Side-chain swaps in a minibinder for a SnoaL-like protein

The target was a SnoaL-like domain-containing protein from Alphaproteobacteria: MTVKLPQPLVDYFAAKNRHDIDGMLIPFSPHATVRDEGKTHQGAVAIRDWMEATTRKYRVTVEVADATADGNAWRVAGIVSGNFPGSPATLHYNFTLADEGITRLDIGA

The starting design was a minibinder of 67 residues: SGTMDPEEKRREIARTLTLMERRSREMVEAVEAIRAGGDRDEELAALFMNVSIYGALSRRLSAILND

Computed backbone of the complex, before any changes:
Amino acid sequence: MTVKLPQPLVDYFAAKNRHDIDGMLIPFSPHATVRDEGKTHQGAVAIRDWMEATTRKYRVTVEVADATADGNAWRVAGIVSGNFPGSPATLHYNFTLADEGITRLDIGA
Amino acid sequence: SGTMDPEEKRREIARTLTLMERRSREMVEAVEAIRAGGDRDEELAALFMNVSIYGALSRRLSAILND
């Protein structure tokens, strides 16, 4: 199955798989919001803290299994491996994109 | 990590500088919007996020130059 992600998402997952916090942040819009594990992270400090904490705790890597687009919304199914019970697990990354980058990321099962 | 060939390095520097220029322009626009009576809290939040992204870009540039 061939899936072609827009470049900001390619950059995000590549950086995530390298555990490169700066690389994960660069594709984001200045107006971005992240929701993960039932918590909302908004603003520079919160989002960077979220990236650092989850990377440190779980050391995740993601294999993109499927991706679909609906306008500016992208739904990505990722097989996530890491230091957590039940690894590997399929998680869904729901992105909203704008010209300035990722404006929303919502992660769920 | 590895050693970039010279052409790849040149492309990555150029891309990084382009992104830094964009973020700089957005920071100036936020300051201008605040001065013009815009929503200060919203514009400051966007400004601080762009400063954070710019910092990430600056560190990337430094890493490329030291590679």
């Amino acid at each position: 199955m061939t899936v072609k992600l827009p470049q900001p998402l390619v950059d995000y997952f590549a950086a995530k798989n390298r555990h490169d916090i700066d690389g994960m942040l660069i594709p984001f819009s200045p107006h971005a919001t992240v929701r993960d594990e039932g918590k909302t992270h908004q603003g520079a400090v919160a989002i960077r803290d979220w990236m650092e904490a989850t990377t440190r705790k779980y050391r995740v890597t993601v294999e993109v299994a499927d991706a679909t687009a609906d306008g500016n919304a992208w739904r990505v199914a990722g097989i996530v491996s890491g230091n957590f019970p039940g690894s590997p697990a399929t998680l869904h990354y729901n992105f909203t994109l704008a010209d300035e980058g990722i404006t929303r990321l919502d992660i769920g099962a | 990590s590895g050693t970039m060939d010279p052409e790849e390095k040149r492309r990555e520097i150029a891309r990084t500088l382009t992104l830094m220029e964009r973020r700089s322009r957005e920071m100036v626009e936020a300051v201008e919007a605040i001065r013009a009576g815009g929503d200060r809290d919203e514009e400051l939040a966007a400004l601080f996020m762009n400063v954070s992204i710019y910092g990430a870009l600056s560190r990337r540039l430094s890493a490329i130059l030291n590679d």

The site combined helix and loop surfaces on the target. Leu25, Ile26, Pro30 and Ala44 formed a nonpolar patch, with His31 and the charged Asp11, Asp22, Arg48 and Glu100 around it. The binder's first helix made polar contacts through Arg15, Arg22 and Arg23, while its second helix lay across the patch.

Each mutant was compared with the parent sequence, meaning the best design up to that point. All structures and binding effects here were computed, and none was tested in the lab.

The first mutant carried A56N, replacing a second-helix alanine that rested against the target's Asp22 and Ile26. The result was a large predicted loss. No reliable bound arrangement emerged, so there were no new contacts to inspect, but a larger, polar amide may have been a poor match for this snug spot.

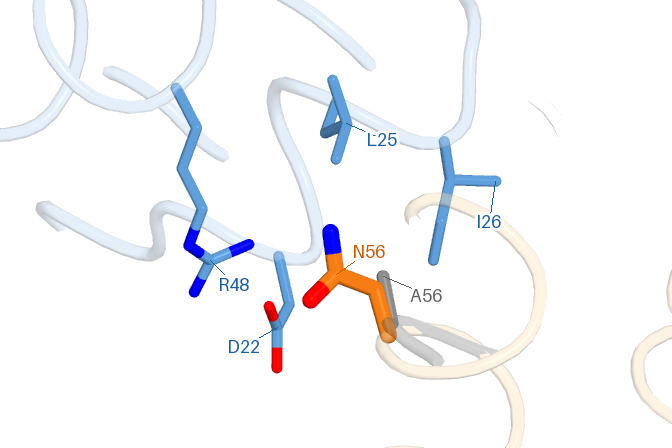
A56N overlaid on the parent's pose, with the old side chain in gray, the new one in orange, and target residues Asp22, Leu25, Ile26 and Arg48 in blue. In every panel, a dashed line is a polar contact in that particular model; the text follows the consensus of the predictions, so the two can differ.

One helical turn along, R59L removed an arginine that formed a salt bridge with the target's Asp22 but also sat near its positively charged Arg48. Computed binding went down sharply, and the binder could not be placed with confidence. Losing the salt bridge plausibly cost more than any relief from repulsion returned.

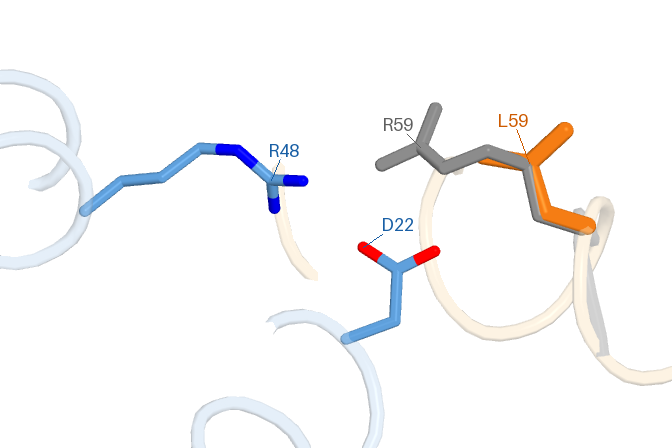
R59L superimposed on the parent's pose, beside the target's Asp22 and Arg48.

A56K put a long, positive side chain in place of the alanine touching the target's Asp22 and Ile26. This mutant was predicted to bind far more weakly and gave no dependable complex. Lysine can pair with aspartate, but its length and the target's nearby Arg48 may have worked against it.

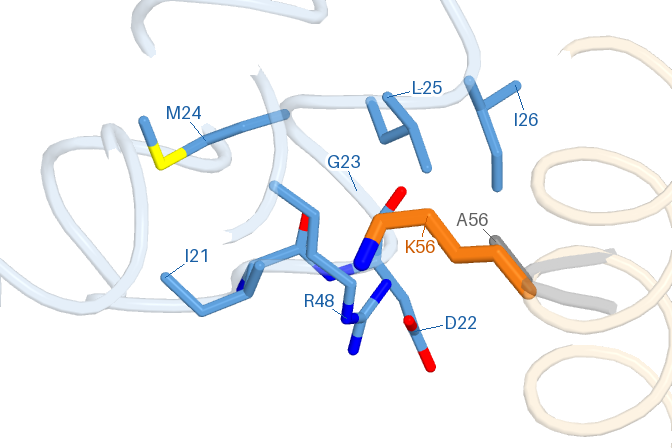
A56K laid onto the parent's pose, among target residues including Asp22, Leu25, Ile26 and Arg48.

S52M changed a second-helix serine that only grazed the target's Leu25 and Ala44. Predicted affinity increased. The methionine packed against both residues and against the target's Arg48, suggesting that it filled space the serine had left empty. Elsewhere, the binder's Ile53 gained contact with the target's Ile26, and its Arg23 traded a hydrogen bond to the backbone of Glu100 for one to that of Ile26. S52M joined the parent sequence.

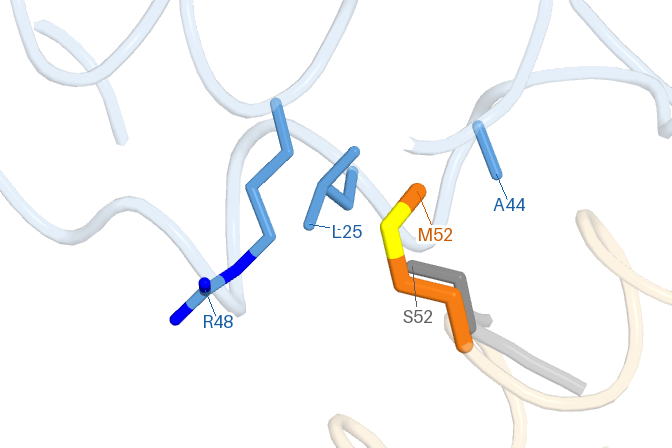
S52M with the target's Leu25, Ala44 and Arg48.

A45M placed methionine earlier in the same helix, where alanine had brushed the target's Pro30. Computed binding stayed about level, and the swap was not kept. The new side chain reached the target's Gln42 and Gly43, which perhaps offered too little nonpolar surface to reward it.

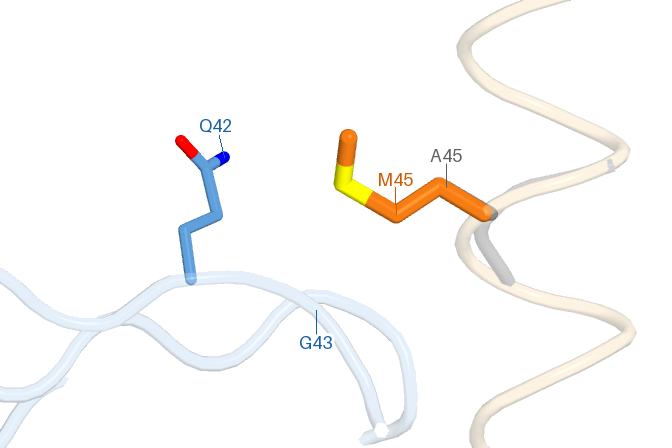
A45M next to the target's Gln42 and Gly43.

A56L/R59A enlarged the alanine lying on the target's Asp22 and Ile26 and shortened the arginine paired with Asp22. The combination was predicted to impair binding severely, and its bound position was uncertain. Crowding at position 56, the missing salt bridge or both could have been responsible.

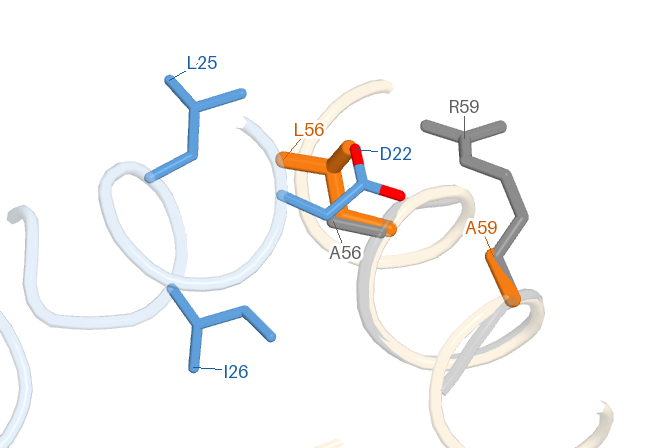
A56L/R59A overlaid on the parent's pose, near the target's Asp22, Leu25 and Ile26.

E26D/F48W altered both binder helices. Glu26 in the first had lightly touched the target's Pro30 and Glu100, and Phe48 in the second had skimmed its Ala44. Predicted affinity decreased. The aspartate held no stable contact, while the tryptophan lay against the target's Ala44 and Val45. The binder's Met52 lost its hold on the target's Leu25, which met the binder's Met49 and Ile53 instead. The bulky ring may have disturbed its neighbors, though neither swap was tested alone.

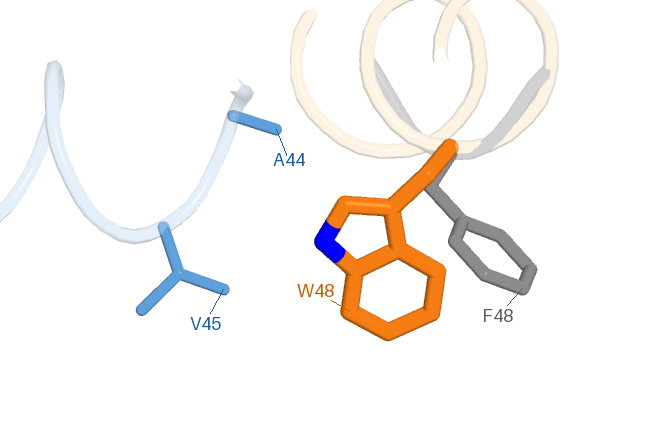
F48W with the target's Ala44 and Val45.

In I53M/R59N, the swaps fell on a second-helix isoleucine that contacted the target's Ile26 and on the arginine bridging to its Asp22. Computed binding fell steeply. Met53 reached the target's Leu25, Pro30 and Ala44, and Asn59 made a hydrogen bond to Asp22 in place of the salt bridge. The whole binder shifted: its Arg23 lost hydrogen bonds to the target's backbone at Ile26 and Phe28, and its Asn50 left Pro30. The new contacts apparently could not make up for the old ones.

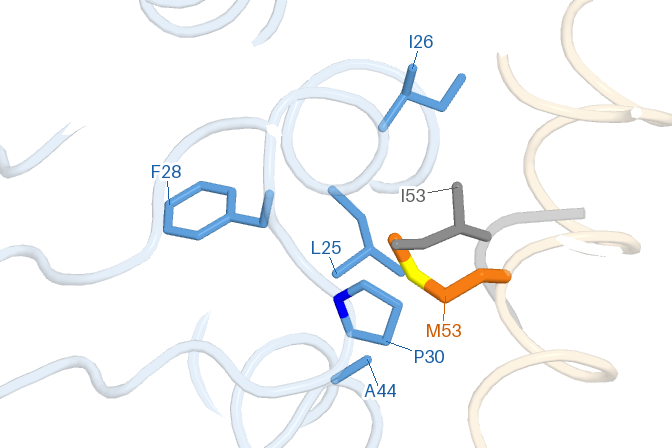
I53M among the target's Leu25, Ile26, Phe28, Pro30 and Ala44.

D5T/E42Y replaced a loop aspartate with no lasting target contact and a second-helix glutamate that just reached the target's His31. This mutant was predicted to bind more tightly. Tyr42 packed against His31 and hydrogen bonded to it, and the binder's Ala46 also settled against that histidine. Thr5 still made no stable contact, so the aromatic ring was the likelier contributor, although the swaps were not separated. Both were carried forward alongside S52M.

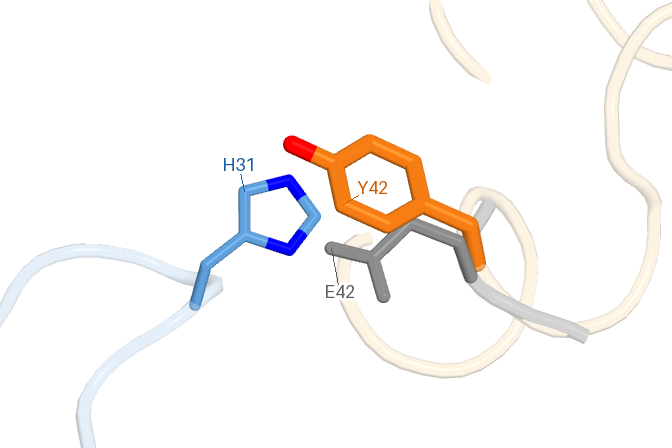
E42Y beside the target's His31.

I53M/R59K exchanged the isoleucine on the target's Ile26 for methionine and the arginine paired with its Asp22 for lysine. A large predicted loss followed, with no trustworthy placement of the binder. Keeping a positive charge at position 59 was therefore not enough in the presence of Met53, though either swap could have done the damage.

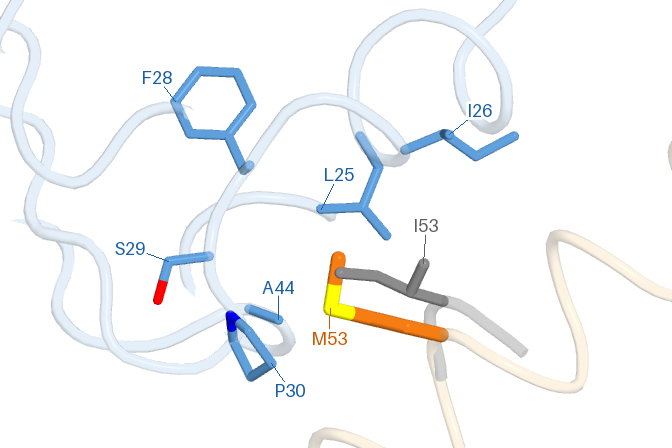
I53M with target residues including Leu25, Ile26, Pro30 and Ala44.

A56H introduced a ring where alanine met the target's Asp22 and Ile26. Predicted affinity dropped a long way, and the modeled complex was too uncertain to read. Like asparagine and lysine, histidine probably brought an awkward mix of bulk and polarity to this position.

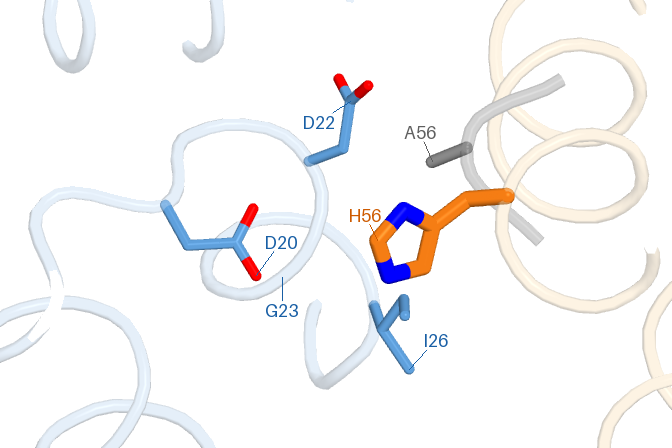
A56H superimposed on the parent's pose, with the target's Asp20, Asp22, Gly23 and Ile26.

E26K/M52R reversed the charge of the glutamate near the target's Pro30 and Glu100 and replaced the methionine covering its Leu25, Ala44 and Arg48. The pair was predicted to impair binding greatly, leaving no convincing bound structure. An arginine at position 52 would have brought charge onto nonpolar surface and close to the target's Arg48. That was a plausible cause, but an effect of the lysine could not be excluded.

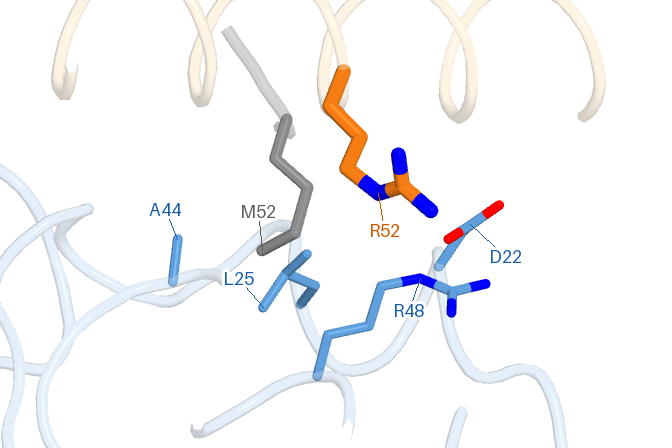
M52R near the target's Asp22, Leu25, Ala44 and Arg48.

L19I changed the branching of a first-helix leucine in glancing contact with the target's Ile26. Predicted affinity was essentially unchanged. Isoleucine made the same marginal contact, consistent with a position on the fringe of the interface, and the parent sequence kept its leucine.

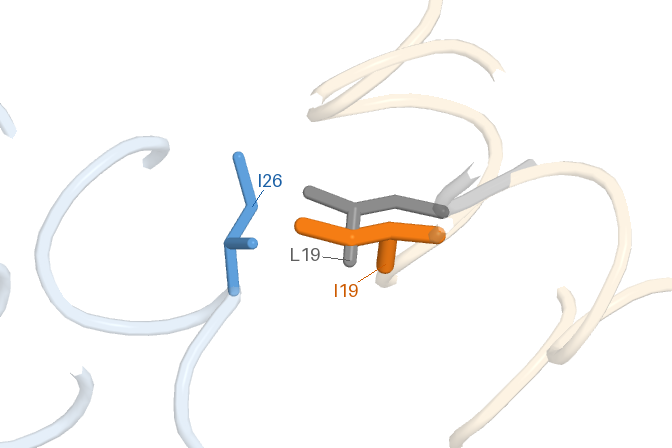
L19I beside the target's Ile26.

M49H replaced a second-helix methionine nestled against the target's Pro30 and Ala44. Computed binding went down by a wide margin. The histidine kept both contacts, added packing with the target's Phe28 and Ser29, and hydrogen bonded to the Phe28 backbone. However, the binder's Arg23 lost its own bond to that backbone, its Asn50 came away from Pro30, and its Tyr42 now bonded to the target's His31 through the main chain. The polar ring seemed to displace existing interactions, and burying it may have carried a further cost.

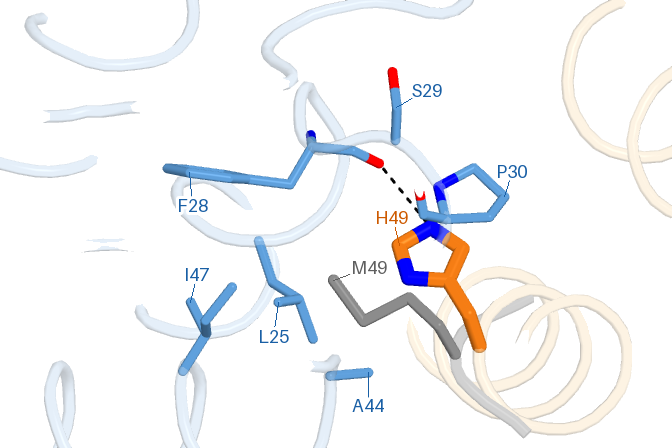
M49H among the target's Leu25, Phe28, Ser29, Pro30, Ala44 and Ile47.

F48E put an acidic side chain in place of the phenylalanine that skimmed the target's Ala44. The swap brought a predicted gain. Glu48 packed against Ala44, and the binder's Ile53 picked up contact with the target's Leu25. No new salt bridge appeared, so the contacts explained the gain only in part; a flexible, polar residue may have suited this edge better than a ring. F48E entered the parent sequence.

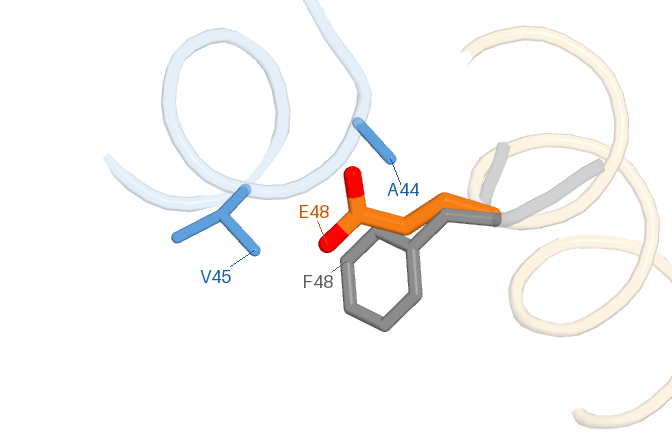
F48E with the target's Ala44 and Val45.

A56I/R59M substituted larger or uncharged residues for the alanine on the target's Asp22 and Ile26 and the arginine paired with Asp22. It was predicted to bind more weakly and was set aside. Ile56 packed against the target's Asp22, Leu25 and Ile26, but Met59 scarcely reached Asp22, and the binder's Met52 lost a contact with the target's Val45. The missing salt bridge was a likely cost. The loss was milder than in earlier mutants at these positions, which suggested that nonpolar bulk could sometimes fit at 56, at least in this parent.

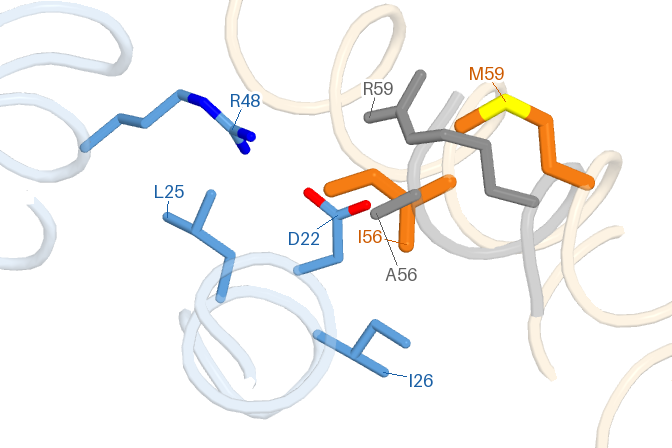
A56I/R59M with the target's Asp22, Leu25, Ile26 and Arg48.

The best design overall carried D5T/E42Y/F48E/S52M. It had a confidently modeled interface and was predicted to bind far more tightly than the start. Its sequence was: SGTMTPEEKRREIARTLTLMERRSREMVEAVEAIRAGGDRDYELAALEMNVMIYGALSRRLSAILND

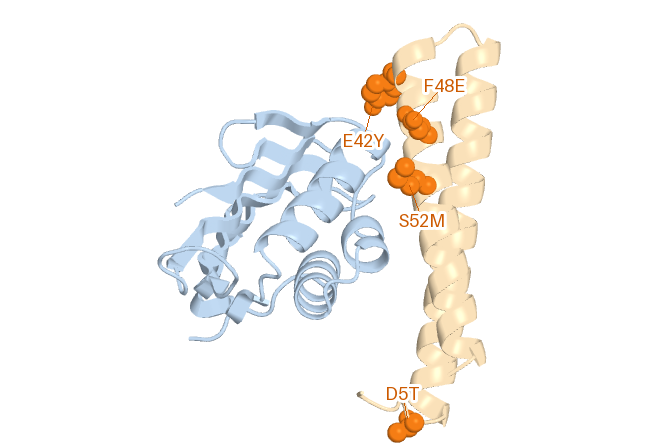
The final complex, with the target in pale blue, the binder in pale orange and the side chains that differ from the start as orange spheres.

The predictions favored a binder whose second helix covered the target's nonpolar patch with nonpolar side chains: Met49 on Pro30 and Ala44, Met52 across Leu25, Ala44, Val45 and Arg48, and Ile53 and Leu57 on Ile26. They preferred a small alanine at binder position 56 and an arginine at 59 to pair with the target's Asp22. At the edges, the best design had glutamate at 48 and tyrosine at 42, the latter packing against the target's His31, though without its hydrogen bond in the final model. From the first helix, Arg15 paired with the target's Asp11 and Arg23 bonded to its backbone; neither was varied.

The predictions argued against polar or charged replacements at binder positions 49 and 56, and against giving up Arg59. They also disfavored arginine at 52, methionine at 53 and tryptophan at 48, although those appeared only in paired swaps. Extra contacts tended to help computed binding when they extended the interface while leaving its central packing and polar anchors largely in place.